A lone tryptophan sits in a loop of MTSA-10, a secreted antigenic protein from Mycobacterium, at a binding site otherwise built from helices. A 68-residue minibinder lays two helices of its own along this site. All structures and binding effects here are model predictions, and experiments might show something different.

Target sequence: MSEMTTDVATLTSQAHRFEHIADELKESIRRVELTASGLLLAWRGQASLAAQAAIVLFRQAASHQVKQLNEISTKISTAAMHYQQTDSDQTSLLSAQMDF

Starting binder: SSLERTQRELKAFIKELRKPAEEEEAELDEDDDDDDDEDKEMMEKFKEALKELMKKLRTTKEIYKEIQ

In silico complex, binder last:
């Protein structure tokens, strides 16, 4: 009884914790983009060209990171919901997260 | 993991962003006039944003490993 309750509460708490850090990471990414864009207006010559190329590649990698964070958050939340709905033999939340 | 690979890619481009900023910072330090003060403030904001992003990447990886 308490073991099962602890597992659901733990997974739910971990889902919220991950969501929070993912949101903070997204905000940090946005701040880098904003400050880098501001510097492009001030940079001259080769440094500006290198920075422009680096910003493009950074945006692509950041987009992939954000997409992954969202997918992970969804999978954790889905597992927590499945654990709450499944009561048969020792439900393993991540194992019960089968292909849907 | 796929998250670790994506973070490694992002860290690599953070380093590429840092290189031009370091070159410009060296030029800004040569003269101490009014225009340089605005550039220095923007550079510090950029450097702080990069530092914060790197910290959040590490924290995100740590939390993900705890969930695994």
């Amino acid at each position: 009884m308490s073991e099962m309750t602890t597992d659901v509460a733990t997974l739910t708490s971990q889902a919220h914790r991950f969501e929070h850090i993912a949101d903070e990471l997204k905000e940090s990414i946005r701040r880098v983009e904003l400050t880098a864009s501001g510097l492009l207006l001030a940079w001259r010559g080769q440094a500006s060209l290198a920075a422009q190329a680096a910003i493009v590649l950074f945006r692509q990698a950041a987009s992939h990171q954000v997409k992954q964070l969202n997918e992970i958050s969804t999978k954790i939340s889905t597992a927590a919901m499945h654990y709450q709905q499944t009561d048969s033999d020792q439900t393993s939340l991540l194992s019960a997260q089968m292909d849907f | 993991s796929s998250l670790e690979r994506t973070q490694r890619e992002l860290k690599a481009f953070i380093k590429e962003l840092r290189k031009p900023a370091e070159e410009e910072e060296a030029e800004l330090d040569e003269d101490d006039d009014d225009d340089d003060d605005e550039d220095k403030e923007m550079m510090e904001k950029f450097k702080e944003a990069l530092k914060e992003l790197m910290k959040k990447l590490r924290t995100t990886k740590e939390i993900y490993k705890e969930i695994q």

The tryptophan is the target's W43. Each candidate makes two changes to the incumbent, the best binder so far, and their separate effects can only be inferred.

Relative to the starting binder, E24Q/Y64V is predicted to bind far worse. The binder's E24 rests on the target's W43 and A47, and its Y64 on the target's F18 and I72. The candidate cannot be placed reliably, so its contacts are unknown, though valine would plausibly fall short of a surface that tyrosine reaches.

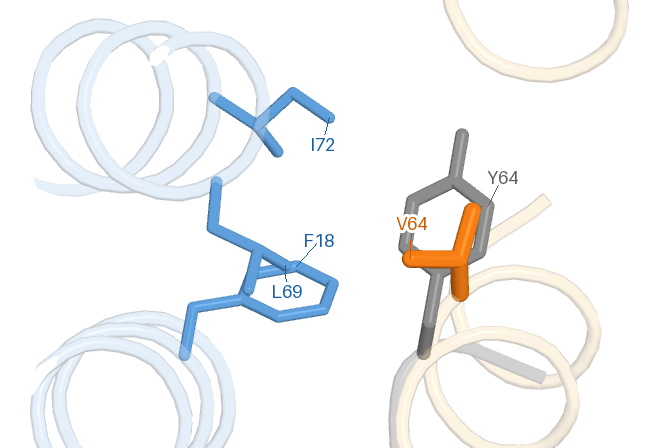
Y64V beside the target's F18, L69 and I72, with the old side chain gray, the new one orange and target residues blue. Here and below, any dashes link polar atoms that lie close in one sampled model; the text counts only contacts that most of the models share.

When introduced into this binder, Q7D/F46Y is predicted to impair binding severely. Binder position 7 keeps its backbone hydrogen bond with the target's Q65, and Y46 meets the target's T35, A36 and L39 just as phenylalanine does. The contacts do not explain the loss, although burying a hydroxyl in a mostly nonpolar patch can be costly.

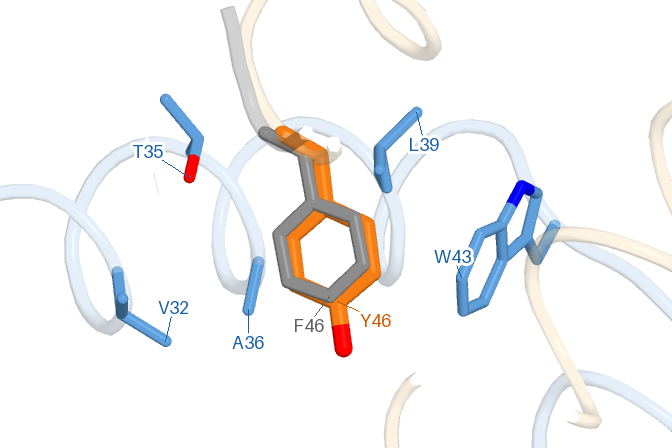
F46Y with the target's V32, T35, A36, L39 and W43.

The computed outcome of F13M/I63L is a much less stable complex. In the incumbent, F13 on the first helix covers the target's L57, F58 and A61, while I63 on the second meets the target's R17, F18 and I21. Both replacements are still hydrophobic, yet no dependable binding arrangement emerges, and the cause is unclear.

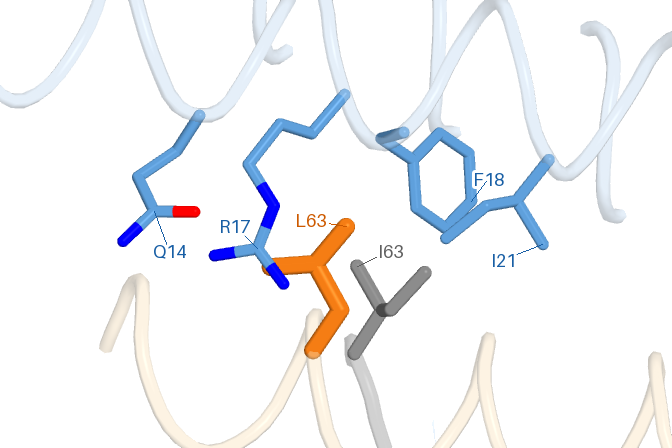
I63L near the target's Q14, R17, F18 and I21.

Incorporating L17F/K56G is expected to reduce affinity. The binder's L17 lies against the target's A54, I55 and F58; the larger F17 leaves F58 and reaches A36 and A51. At binder position 56, glycine gives up a salt bridge to the target's E24 and only grazes its I21 and L25. Glycine also tends to weaken helices, so either change could be responsible.

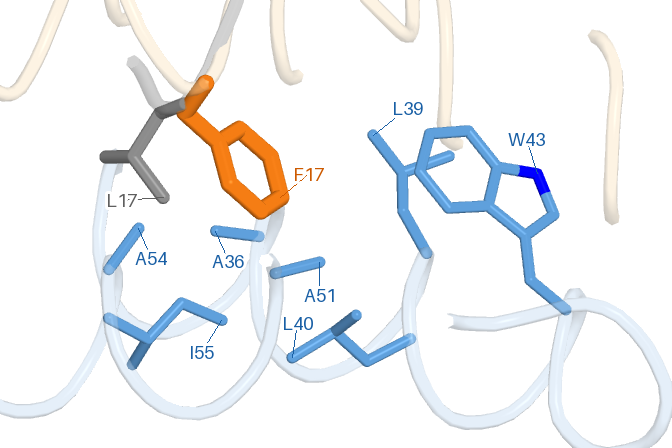
L17F among the target's A36, A51, A54 and I55.

The L53D/I63Q variant is predicted to bind much less strongly. The binder's L53 nestles among the target's L25, S28, I29, V32 and F58, and the model finds no convincing placement once it and I63 are replaced. Aspartate is the natural suspect, because a charge buried among nonpolar groups loses its water and gains no partner.

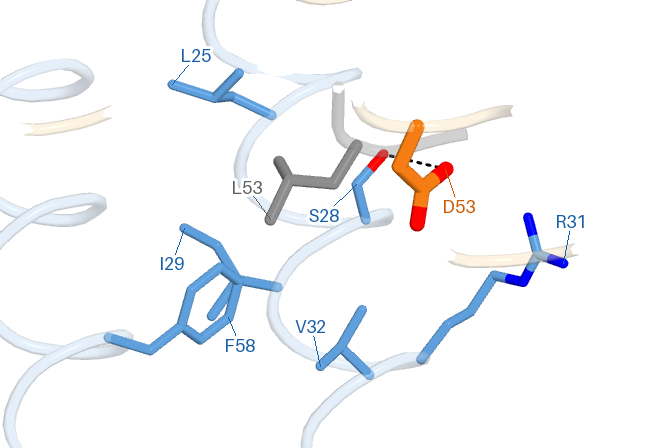
L53D with the target's L25, S28, I29, V32 and F58.

Relative to the incumbent, F46L/K56N is predicted to bind worse. The binder's L46 retains the target's T35 but loses A36 and L39. Its N56 trades the salt bridge for hydrogen bonds to the target's S28 and the backbone of E24, and some packing disappears early in the first helix. The new hydrogen bonds apparently do not make up for these losses.

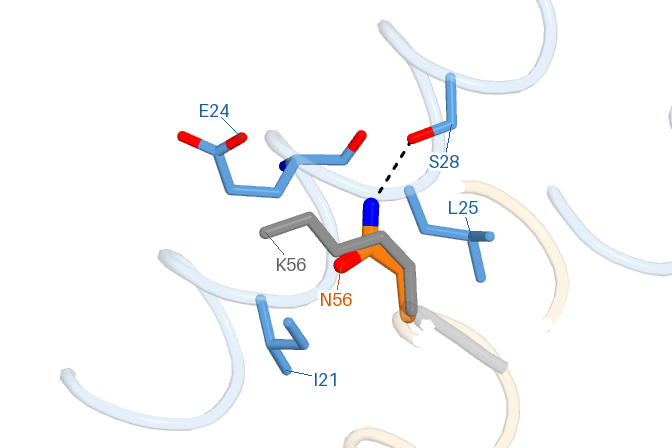
K56N beside the target's I21, E24, L25 and S28.

In this binder, K56A/T60N is predicted to impair binding greatly. Alanine cannot form the salt bridge of the binder's K56, and asparagine puts a polar amide where T60 touches the target's hydrophobic F18 and L25. Both are plausible costs, but the candidate's position is too uncertain to check them.

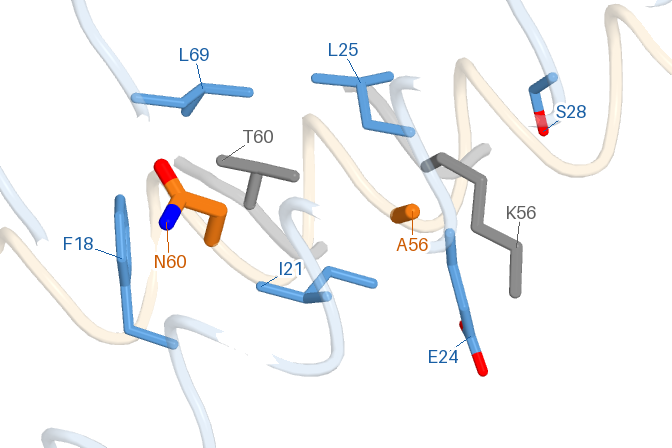
K56A/T60N laid onto the earlier design's pose, near the target's F18, I21, E24 and L25.

The computed outcome of L3F/A21F is a more stable complex. The binder's A21 touches only the target's W43, whereas F21 also reaches A36, L39, L40 and A51, suggesting that the ring fills nonpolar space that alanine leaves empty. The binder's F3 keeps leucine's contact with the target's I72 and adds a backbone hydrogen bond with Q68. The binder's L28 also comes to rest on the target's W43. Both changes are carried forward.

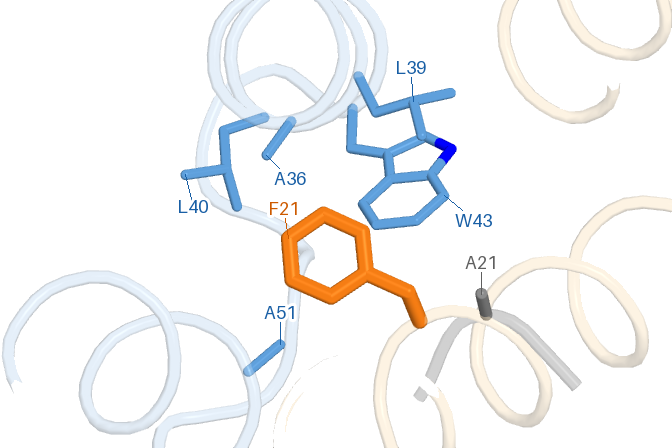
A21F among the target's A36, L39, L40, W43 and A51.

Incorporating M43Y/I67L is not expected to alter affinity appreciably. The binder's Y43 touches the target's L39 as methionine does, and its L67 keeps isoleucine's contacts with the target's Q14, F18 and I76. Both positions seem to allow some variation in shape, and the incumbent stays.

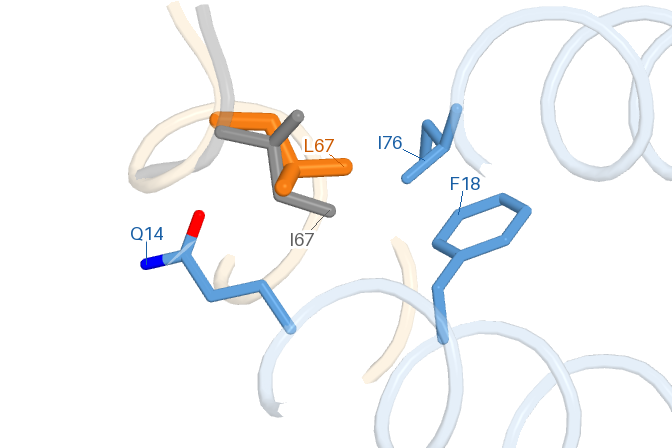
I67L with the target's Q14, F18 and I76.

The E24Y/L53I variant is predicted to bind more strongly. At binder position 24, glutamate touches the target's W43 and A47 and hydrogen-bonds to the backbone of S48. Tyrosine instead lies against L39 and W43, a surface that should suit an aromatic ring. The binder's I53 keeps the target's L25, S28, I29 and F58 but releases V32, which the binder's F46 picks up. This candidate becomes the incumbent.

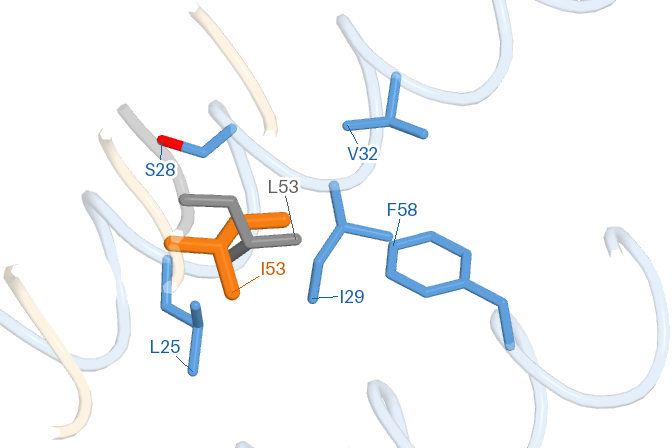
L53I among the target's L25, S28, I29, V32 and F58.

Relative to the incumbent, I53L/I63E is expected to bind about the same. Restoring leucine at binder position 53 recovers the target's V32 and loses L25, while the binder's E63 forms a salt bridge with the target's R17. Unless the two changes offset each other, leucine and isoleucine are interchangeable here, which hints that Y24 drives the previous gain. Neither change is kept.

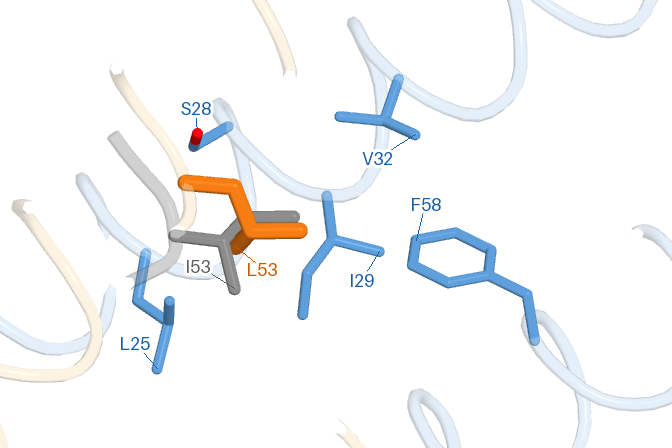
I53L with the target's L25, S28, I29, V32 and F58.

When introduced into this binder, T6I/D33G has essentially no predicted effect on binding. The binder's I6 touches the target's H64, Q65 and Q68 as threonine does, but lacks the hydrogen bond to Q68, so that bond appears dispensable. Binder position 33 lies in the connecting loop and has no lasting target contact in either form. The incumbent stays.

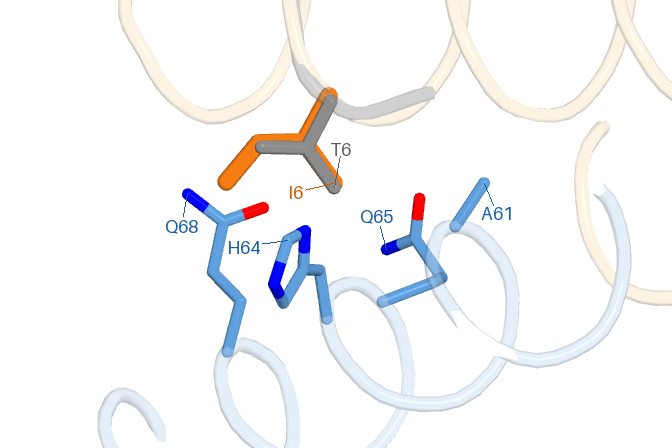
T6I beside the target's A61, H64, Q65 and Q68.

The computed outcome of F46N/A49I is a greatly destabilized complex. The binder's F46 covers the target's V32, A36 and L39, but the small, polar N46 reaches only T35. The binder's I49 adds the target's S28 to alanine's contacts with R31 and V32. Across the binder, F21 loses the target's A51 and I55, so the disturbance seems to spread to the other helix.

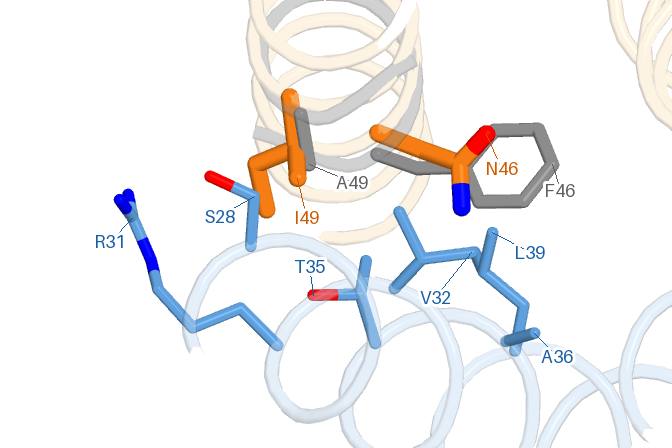
F46N/A49I with the target's S28, R31, V32, T35, A36 and L39.

Incorporating A49R/E52T is expected to reduce affinity sharply. The binder's A49 sits against the target's R31 and V32, while its E52 forms a salt bridge with R31 and a hydrogen bond with S28. The candidate is modelled in a different pose, with neither new residue in steady contact. Removing an acid and adding a base beside the target's arginine plausibly turns attraction into repulsion.

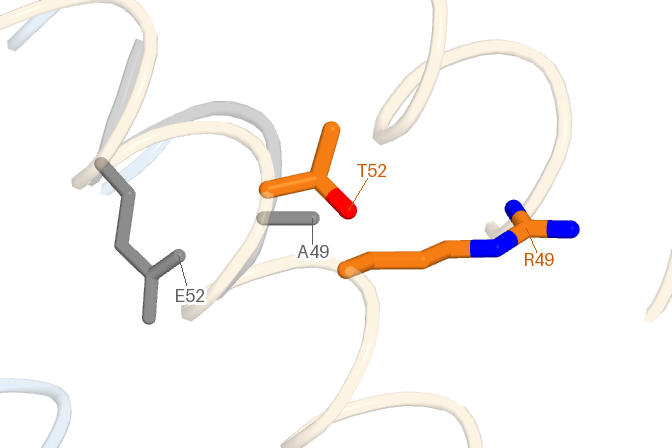
A49R/E52T with the old binder laid onto the new pose, where no target residue is close enough to be drawn.

The L17Y/F46M variant is predicted to bind far less strongly. The binder's Y17 keeps the target's A54, I55 and F58 and adds V32, while M46 exchanges the target's V32 for T35. The binder's F21 loses the target's I55. These modest shifts do not account for so large a drop, though crowding by the new ring is possible.

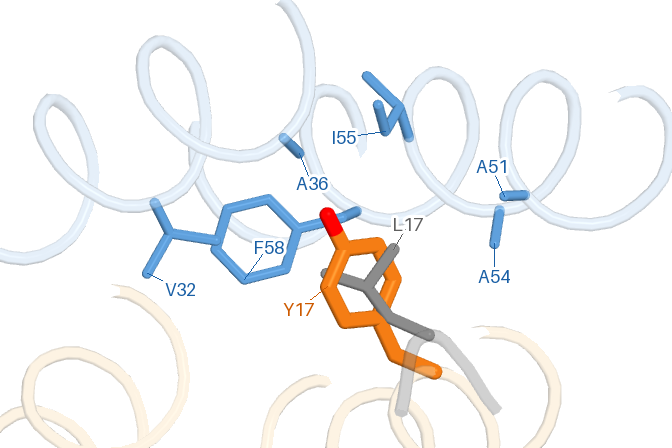
L17Y with the target's V32, A54, I55 and F58.

Relative to the incumbent, L17F/F21L is expected to bind far worse. The binder's F17 has the same partners as leucine, the target's A54, I55 and F58. Its L21, however, holds none of the contacts that F21 makes with the target's A36, L39, W43, A51 and I55. Vacating that space is a likely cause, although L17F also appears in an earlier losing candidate.

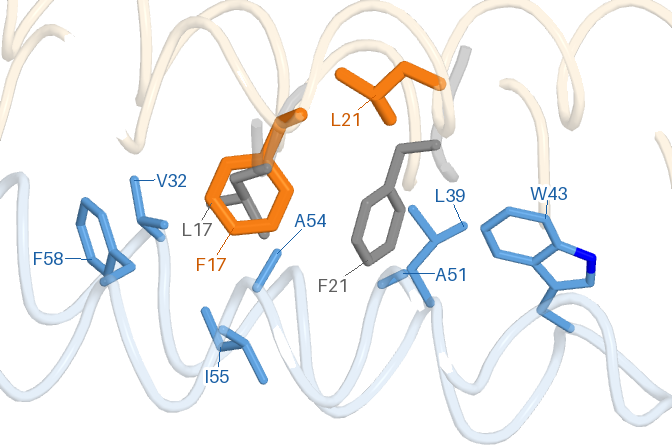
L17F/F21L near the target's L39, W43, A51, A54, I55 and F58.

In this binder, F13M/I63Y is predicted to improve binding. The binder's M13 keeps the target's L57 and A61 and adds F58. Its Y63 exchanges the target's Q14 for I21 while retaining R17 and F18, an arginine and an aromatic residue that can both pair well with a ring. The binder's E66 also regains a salt bridge with the target's R17. F13M fares badly alongside I63L in the starting binder, so its effect may depend on context, or leucine may be the problem there. Both changes are carried forward.

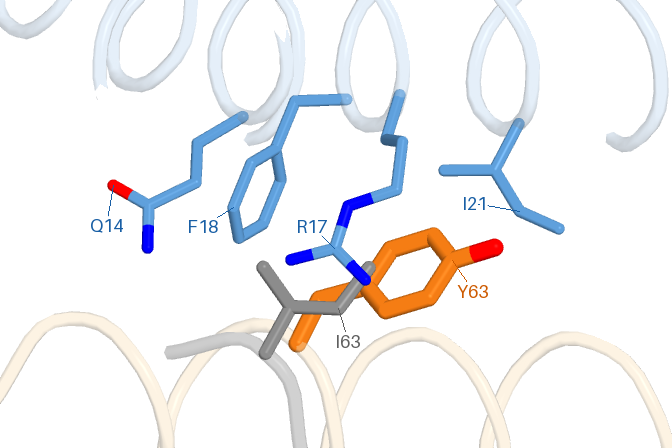
I63Y beside the target's Q14, R17, F18 and I21.

The computed outcome of Y24W/M43L is an essentially unchanged complex. The binder's W24 keeps the target's L39 and W43 and adds A42, while its L43 preserves methionine's contact with the target's L39. A larger ring seems to offer no advantage, and the incumbent stays.

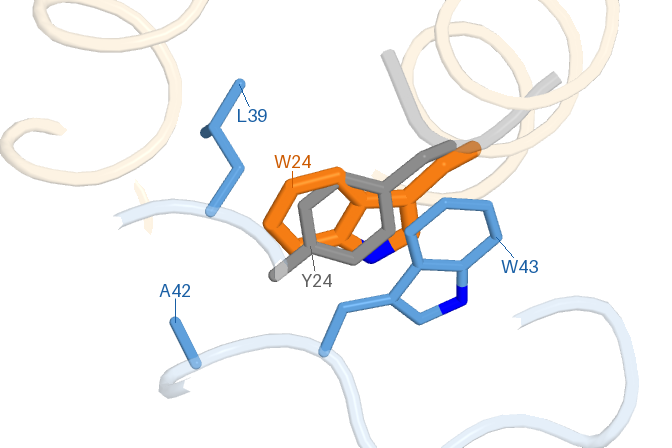
Y24W with the target's L39, A42 and W43.

The best design overall carries L3F/F13M/A21F/E24Y/L53I/I63Y. It has a confidently modelled interface and is predicted to bind far better than the starting binder.

Final binder: SSFERTQRELKAMIKELRKPFEEYEAELDEDDDDDDDEDKEMMEKFKEALKEIMKKLRTTKEYYKEIQ

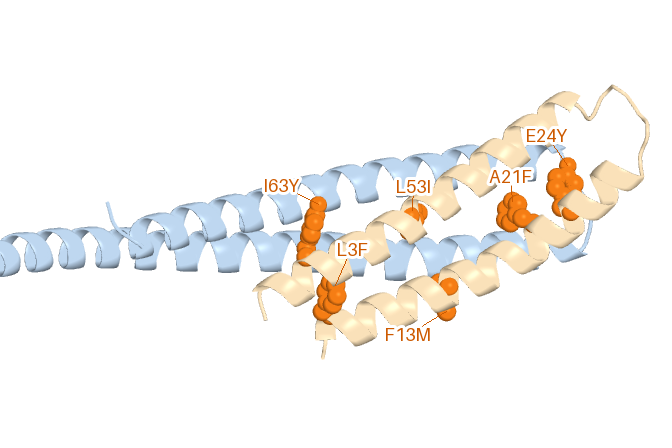
The whole final complex, with the target pale blue, the binder pale orange and side chains that differ from the start shown as orange spheres.

Against this target, the predictions favor a continuous nonpolar face with aromatic rings toward both ends. Around the target's L39 and W43, they favor phenylalanine at binder position 21 and tyrosine or tryptophan at 24. In the middle, around the target's V32 and F58, they favor leucine at binder position 17, phenylalanine at 46, and leucine or isoleucine at 53. Farther along, they favor tyrosine at binder position 63 against the target's R17 and F18, paired with methionine at 13 on the other helix. The best design also keeps a small A49 and an acidic E52 facing the target's R31, along with its original K56, T60 and Y64. Binder positions 6, 43 and 67 appear more forgiving.

The predictions argue against a ring at binder position 17, a smaller side chain at 21, a buried charge at 53 and a more positive surface opposite the target's R31. Every candidate that replaces the binder's F46 or shortens its K56 is also predicted to bind worse. Because all changes come in pairs, these preferences are inferences, best supported where several candidates agree.